The target is a TetR family transcriptional regulator from Pseudomonadota.

Target sequence: MSKKGDQRREAIVAAAARLFWERGFSATSIADIAGGADVPQGNMFYYFRTKAELAQAVADVFVEGTQSLVTEAEAASPDPRERIRFLLRRLGQSNRSRVDNGCPISAAVRDFRRTVPEASARAGQSFELLVSFIARELQKTGPRPSIAMARARAVVIEWQGGIALAHAFNDMTVLAESLRRAERSLQIGS

Starting binder: MKEREEKLRKAKREAIRRIEELKRKGSDNFFEEAEALYNELIDKLSDKEDRRKLFALFIANMFLSD

Predicted complex (target, then binder):
Amino acid sequence: MSKKGDQRREAIVAAAARLFWERGFSATSIADIAGGADVPQGNMFYYFRTKAELAQAVADVFVEGTQSLVTEAEAASPDPRERIRFLLRRLGQSNRSRVDNGCPISAAVRDFRRTVPEASARAGQSFELLVSFIARELQKTGPRPSIAMARARAVVIEWQGGIALAHAFNDMTVLAESLRRAERSLQIGS
Amino acid sequence: MKEREEKLRKAKREAIRRIEELKRKGSDNFFEEAEALYNELIDKLSDKEDRRKLFALFIANMFLSD
Repeated sequence: MSKKGDQRREAIVAAAARLFWERGFSATSIADIAGGADVPQGNMFYYFRTKAELAQAVADVFVEGTQSLVTEAEAASPDPRERIRFLLRRLGQSNRSRVDNGCPISAAVRDFRRTVPEASARAGQSFELLVSFIARELQKTGPRPSIAMARARAVVIEWQGGIALAHAFNDMTVLAESLRRAERSLQIGS
Repeated sequence: MKEREEKLRKAKREAIRRIEELKRKGSDNFFEEAEALYNELIDKLSDKEDRRKLFALFIANMFLSD
């Protein structure tokens, strides 16, 4: 595939990710995505034949994007505690989009479940990456592996619950409070 | 090689800096401006896997973080 062909494919995937997040999977047509990517609808067939293929591509880039965040956190500091703090700040500060639309990862997991179960499972791997990273870094600060894992899961639970309620209540402070509580519960002080 | 890795590292740093500028600006066209920035920066990268990694960084900054 040429560089130009790759760029068109990526524009289509980004448009699908945005529309699935903002509008919902069921409500978004291939024609809508073509319009969002500025690709003639007749040309969409060369890149994606079905909405299921688009769902898989969206799930794949969410996992890759999540891995990119983890890589950035690893590079931000040699200190495991600072790596975790970096990640948490990236996940939740100034989160107006999540108040308006909820979490794009959890929406993909839910919306893809019945029609594209493989894409749903793939999207869920983003959460597995986040939990595993937090647990691994936390173990370096003292806790035994089972305790580190439980705390890492609790953080992701708190983050996801904060998004869900911030969205439901149209209240950004709910998410901010949840993330502060999650950070304190890791017991990684100064 | 090391030159390839350095080109990618520089592109990522520039992308992060300019995406942060776009966020501070508060543009109604953030997604369109971010996509234009992506297309500008990938011209500096000849390796397909490096372009894919830069795309992943853009996905992270457009959808997965603020």

All structures and effects on binding described here come from prediction, not from laboratory measurement.

## Candidate 1

In the computation, changing the binder by F31L, A60V, M62Q and D66S appears to compromise binding severely. The binder's last residue, D66, makes a backbone hydrogen bond with target R90, whereas S66 only grazes the nearby loop. L31 loses most of the phenylalanine's packing on target R18, V60 trades target L69 for F62, and Q62 has no steady partner. The whole binder shifts, giving up its contacts with target Q7. The starting design remains the reference against which candidates are compared.

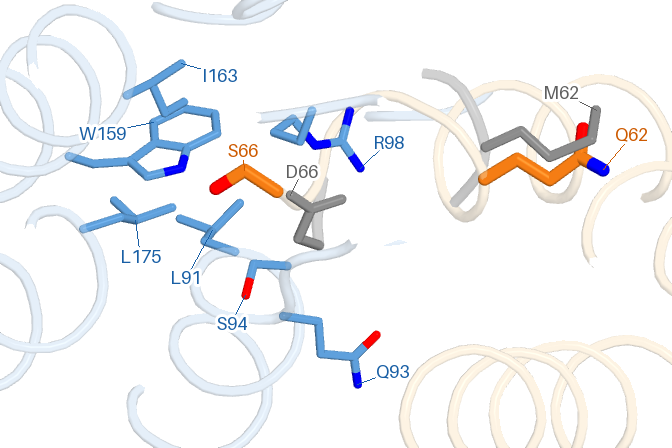
D66S and M62Q near target Q93, S94 and R98, with the old binder laid onto the new pose, old side chains in gray, new ones in orange and target residues in blue. In every panel, a dashed line is a polar contact in that particular model; the text follows the consensus of the predictions, so the two can differ.

## Candidate 2

Per the model, the combination A60Q, L64I, S65T and D66N probably boosts affinity. A60 only packs on target G65 and L69, while the longer, polar Q60 adds hydrogen bonds to S68, E72 and the backbone of L69. N66 exchanges the backbone bond with target R90 for bonds to N95 and R98. I64 preserves the leucine's contacts, and T65 keeps its packing but loses a hydrogen bond to target R90. The added polar contacts plausibly explain the gain, and all four changes enter the reference.

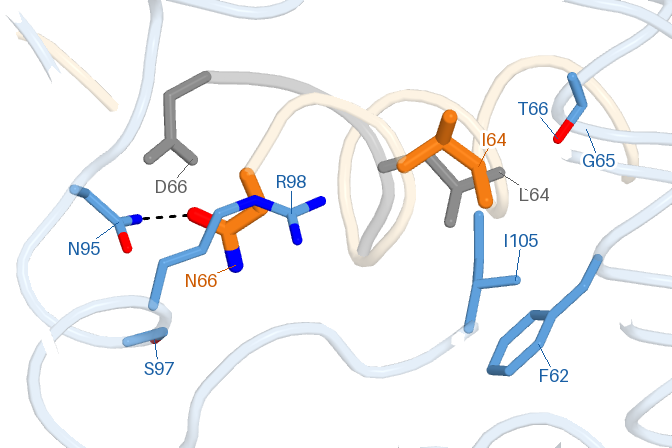
L64I and D66N with target F62, G65, N95, R98 and I105.

## Candidate 3

On this prediction, F55Y, I59A, N61S and I64Y would make binding much weaker. Binder I59 covers target V61, F62 and G65, a surface that alanine scarcely reaches. The bulky Y64 extends to target L91 and W159, but gives up F62, G65 and the backbone bond to R98. S61 loses a hydrogen bond to target R90, and Y55 gains one to the backbone of E10. The new contacts seem a poor exchange for the old fit.

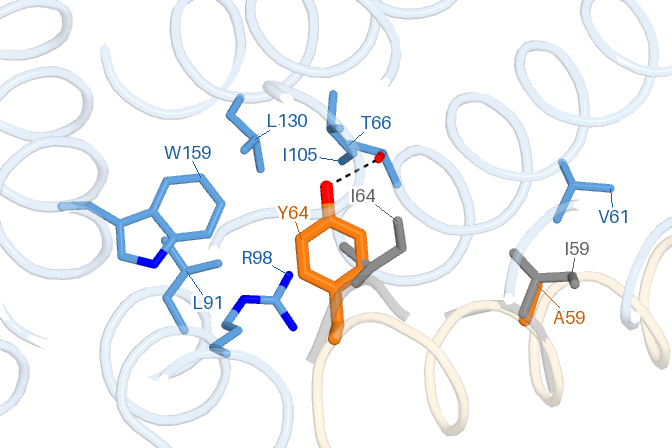
I64Y and I59A with target V61, T66, L91, R98 and W159.

## Candidate 4

Binding is evaluated for F31Y, D43L, K48R and F63I, which together are predicted to hurt it. Binder F63 lies against target A17, R18, W21 and F62, and the branched I63 trades A17 for P104. Y31 no longer packs on target W21, and L43 loses a backbone bond to K3. R48 gains a salt bridge with target D6, which apparently does not compensate.

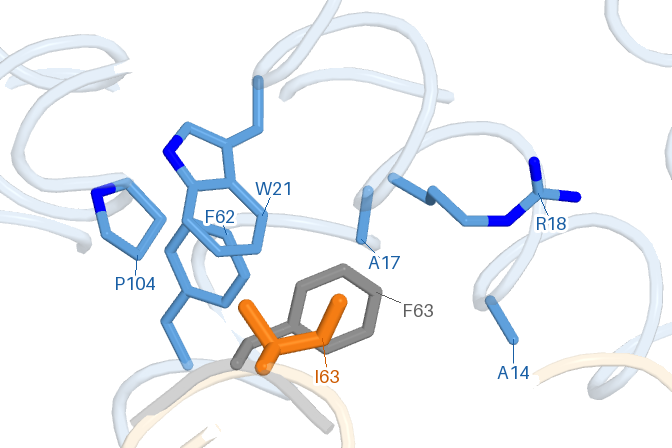
F63I with target A17, R18, W21, F62 and P104.

## Candidate 5

With K48N, F55L, N61H and F63E, predicted affinity falls far below the reference. The model cannot place this binder reliably, so there are no new contacts to read. One reasonable suspect is E63, which would put a charge against the nonpolar side chains of target A17, W21 and F62. L55 also removes the ring that rests on target E10 and V61.

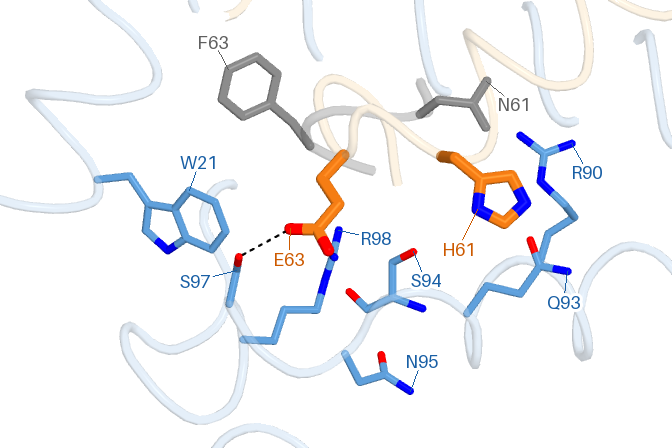
F63E and N61H with target W21, R90, N95 and R98.

## Candidate 6

Carrying E32D, Y38L, L45E and F63M, the binder is expected to bind far worse than the reference. M63 keeps much of the phenylalanine's site but loses target R18, and a flexible chain may fill that space less well than a flat ring. L38 has no hydroxyl, so the hydrogen bond to target E10 disappears. D32 retains the salt bridge with target R18, and E45 the backbone bond to K3.

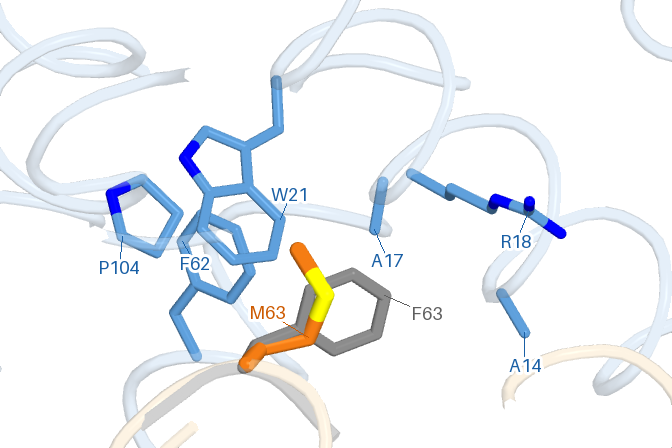
F63M with target A17, R18, W21, F62 and P104.

## Candidate 7

In the computation, R51K, R52K, F63Y and N66D appear to weaken binding sharply. The two binder arginines, in the third helix, form salt bridges with target D6 and E64. Neither lysine reproduces them, despite having the same charge. Y63 keeps its packing and bonds to the backbone of target A14, but positions 63 and 66 both lose their backbone bonds to R98. Chemically conservative changes can evidently remove several contacts at once.

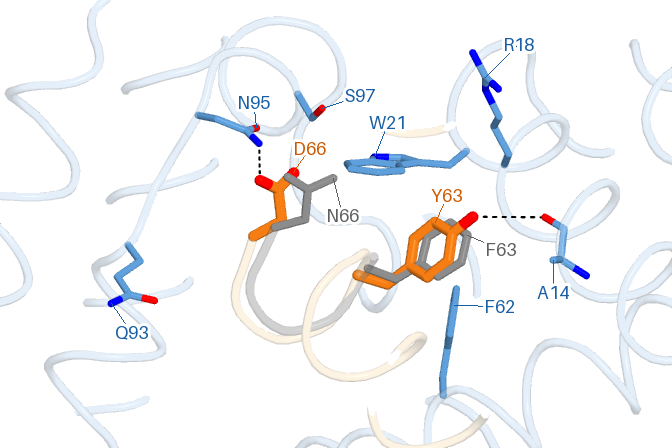
F63Y and N66D with target A14, R18, W21, F62 and N95.

## Candidate 8

Per the model, the set R52P, A56H, L57H and N66S probably lowers affinity. P52 cannot form the salt bridge with target E64, and proline may also disturb the binder's third helix. H56 packs on target E64 as alanine does, and position 57 stays at the margin of the interface. S66 keeps the asparagine's bonds to target N95 and R98, making position 52 the likelier cause.

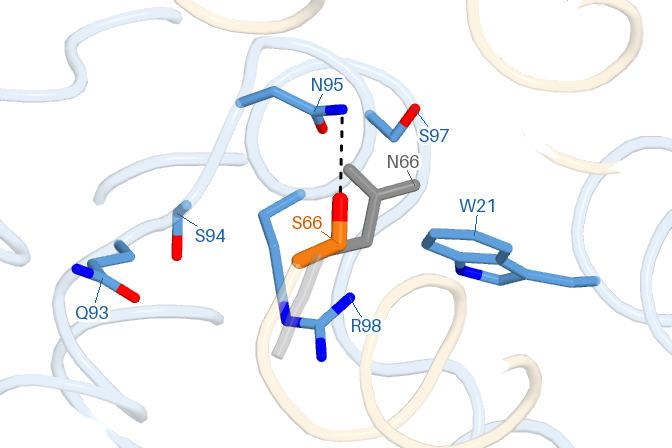
N66S with target S94, N95, S97 and R98.

## Candidate 9

On this prediction, F31D, E32D, E35D and N66S would make binding weaker. In the binder's second helix, D31 takes over the salt bridge with target R18 from position 32. However, it loses the ring's packing on target W21 and sits near the like-charged E22, so this patch may suit an aromatic residue better. D35 has no steady contact, and S66 again keeps its bonds.

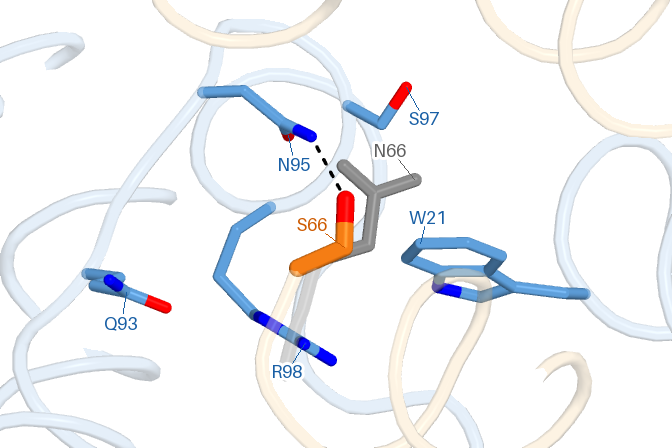
N66S with target Q93, N95, S97 and R98.

## Candidate 10

Binding is evaluated for R52N, Q60R, I64L and T65E, and the prediction is that they hurt it. R60 and E65 form salt bridges with target E72 and R90, respectively. Yet R60 gives up the glutamine's hydrogen bonds to target S68 and L69 and brings positive charge near R90. N52 loses the bridge to target E64, L64 loses F62, and E65 loses L69. The new charge pairs seem not to repay these losses.

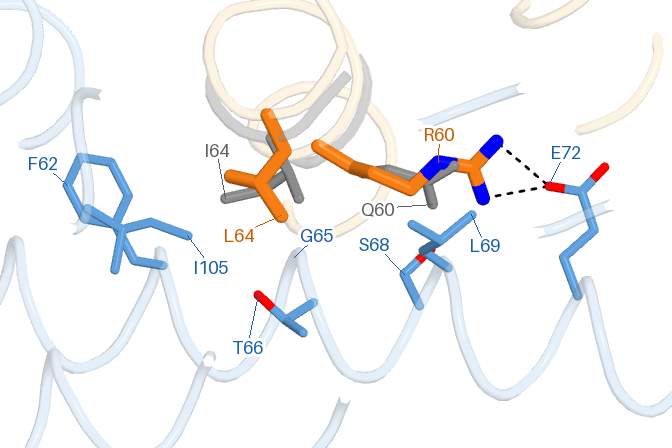
Q60R and I64L with target F62, G65, S68, L69 and E72.

## Candidate 11

With K48W, A56H, T65E and N66T, computed affinity drops far below the reference. T66 merely packs on target N95, without the asparagine's bonds to N95 and R98. E65 pairs with target R90 but also lies near the like-charged E72. H56 gains a hydrogen bond to target E64, while W48 finds no partner. Binder D43 and L45 both release target K3, so the interface appears to loosen at both ends.

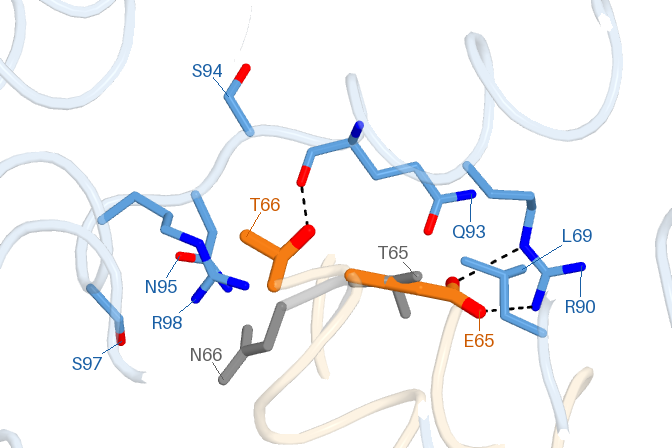
T65E and N66T with target L69, R90, N95 and R98.

## Candidate 12

Carrying I16Y, E20M, I42V and N61L, the binder is predicted to bind better than the reference. I16 and E20, in its first helix, have little or no contact with the target. Y16 now packs on target R90 and hydrogen-bonds to Q93, and M20 packs on Q93 too. V42 keeps the contact with target Q7. L61 loses its bond to target R90, but binder Q60 gains one. Recruiting the first helix may explain the improvement, and all four changes are carried forward.

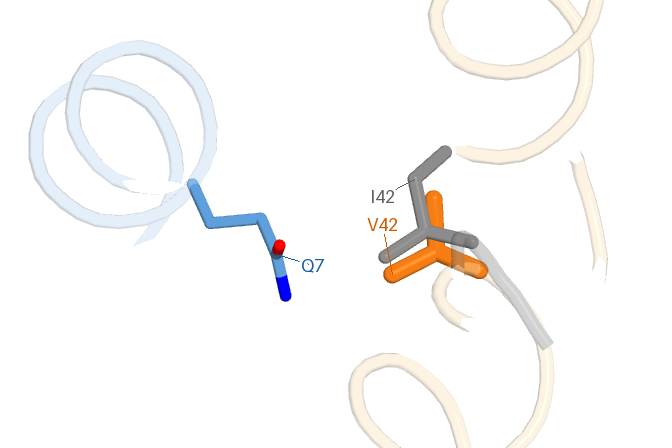
I42V with target Q7.

## Candidate 13

In the computation, V42N, R51L, F63W and T65Y appear to compromise binding heavily. The larger W63 packs on target A14 and W21 but loses A17, R18 and F62. Y65 leaves target R90 and reaches toward I105 and W159, much as Y64 does in candidate 3. N42 adds hydrogen bonds to target K3 and Q7, and L51 still packs on K3. Extra bulk near the binder's end may spoil the fit even as it finds new neighbors.

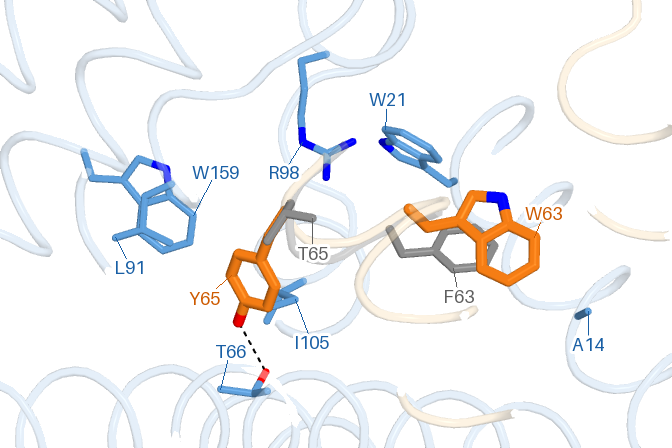
T65Y and F63W with target A14, W21, T66, L91 and W159.

## Candidate 14

Per the model, the combination R51S, R52L, F55Y and F63I probably lowers affinity a great deal. S51 loses target K3, and L52 loses the salt bridge with E64. Y55 bonds to the backbone of target E10 but no longer packs on V61, while I63 gives up A17 and R18. The losses run along the binder's third helix, so none can be singled out.

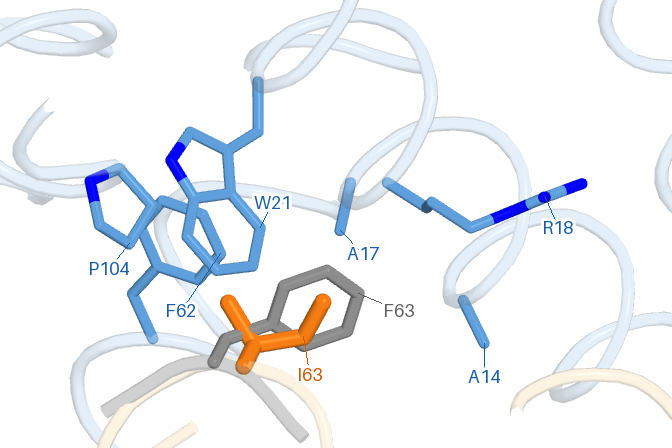
F63I with target A17, R18, W21, F62 and P104.

## Candidate 15

On this prediction, K48E, Q60L, F63D and T65K would make binding far weaker. No dependable arrangement of the complex emerges, so we can reason only from the reference. L60 cannot make the glutamine's side-chain hydrogen bonds, K65 would bring positive charge toward target R90, and D63 would put an acid in a largely nonpolar site.

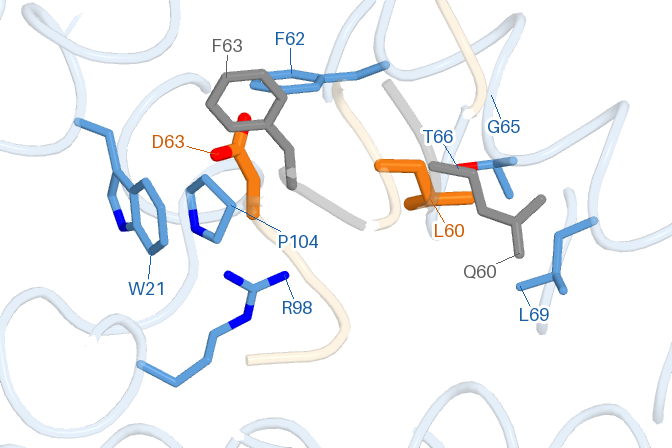
F63D and Q60L with target W21, F62, G65 and L69.

## Candidate 16

Binding is evaluated for L45F, R51Y, A56M and I59R, which hurt it in the model. R59 bonds to the backbone of target E10 and keeps V61, but loses the isoleucine's packing on F62 and G65. Y51 adds a hydrogen bond to target D6, M56 extends to S68, and F45 keeps the backbone bond to K3. With gains elsewhere, the charged residue at 59 is the most plausible cost.

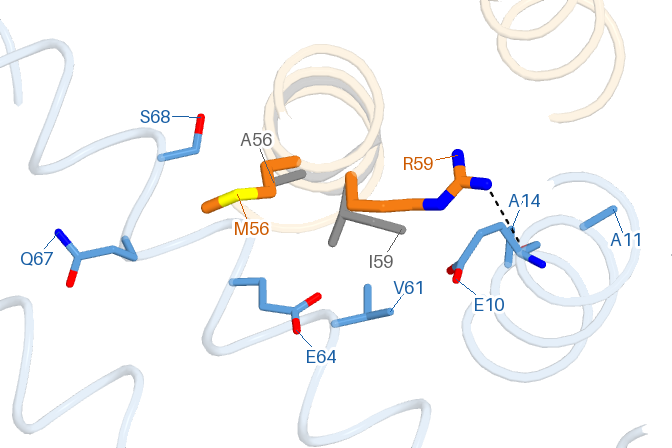
I59R and A56M with target E10, V61, E64 and S68.

## Candidate 17

With L45R, R52K, F55I and I59S, predicted affinity is greatly diminished relative to the reference. The binder's position is too uncertain to assign contacts. In the reference, F55 and I59 lie one helical turn apart and share target V61. Shrinking both, and making one polar, probably strips away much of that hydrophobic contact.

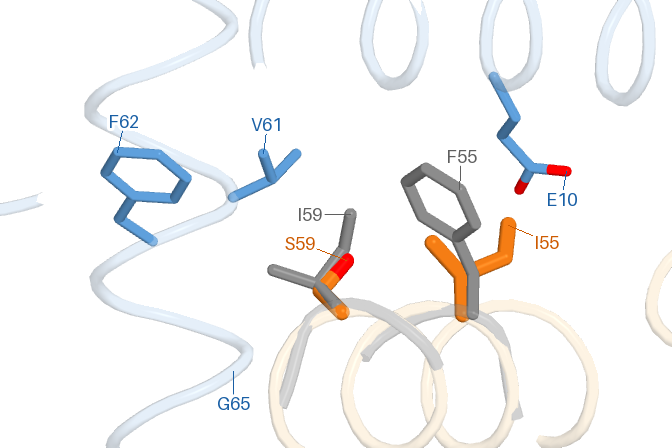
I59S and F55I, with the variant laid onto the earlier design's pose, near target E10, V61, F62 and G65.

## Candidate 18

Carrying Y16F, M20E, E35M and D43E, the binder is predicted to bind about as well as the reference. F16 still packs on target R90, but positions 16 and 20 both lose Q93. M35 gains packing on target A11 and A14, and E43 trades bonds to K3 and Q7 for a salt bridge with K4. Either gains offset losses or these contacts matter little. The reference is unchanged.

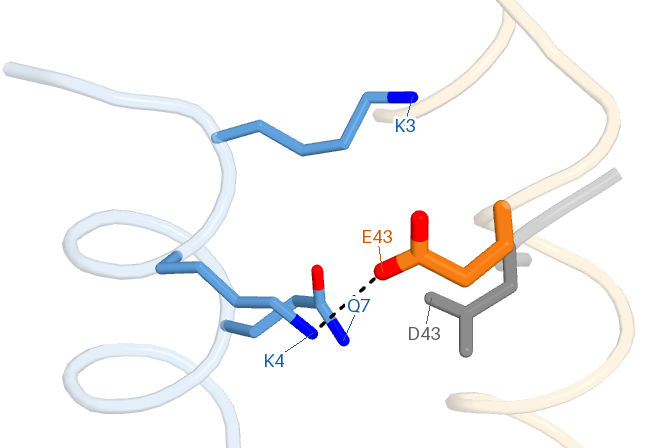
D43E with target K3, K4 and Q7.

## What the predictions favor

The best design is candidate 12, which includes the changes from candidate 2. It has a confidently modelled interface and is predicted to bind better than the start.

Final binder: MKEREEKLRKAKREAYRRIMELKRKGSDNFFEEAEALYNELVDKLSDKEDRRKLFALFIQLMFITN

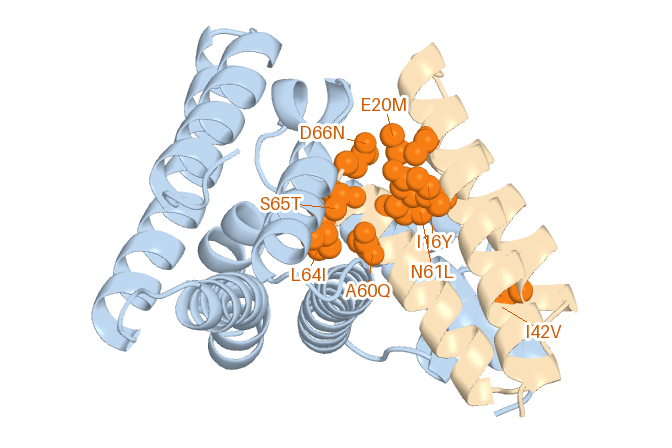
The final complex, with the target in pale blue, the binder in pale orange and side chains that differ from the start as orange spheres.

Every candidate changes several residues, so these preferences are inferences. The predictions favor a hydrophobic face on the binder's third helix: F55 on target E10 and V61, I59 on V61, F62 and G65, F63 on A17, R18, W21 and F62, and I64 on F62, G65 and I105. Every candidate that replaces F55, I59 or F63 fares worse, even with another aromatic residue at 55 or 63.

Around this face, they favor binder R52 paired with target E64, and a neutral, polar Q60 bonding to S68, E72 and R90. At the binder's end, a compact T65 and an N66 that bonds to target N95 and R98 suit the site. The second helix contributes F31 on target R18 and W21, and Y38 on E10. The first adds an aromatic residue at 16 against target R90, although its bond to Q93 may be dispensable.

The predictions argue against charge at binder positions 59 and 63, small side chains at 59, tyrosine at 64 or 65, and giving up established packing or the backbone bonds to target R98 in return for a new salt bridge.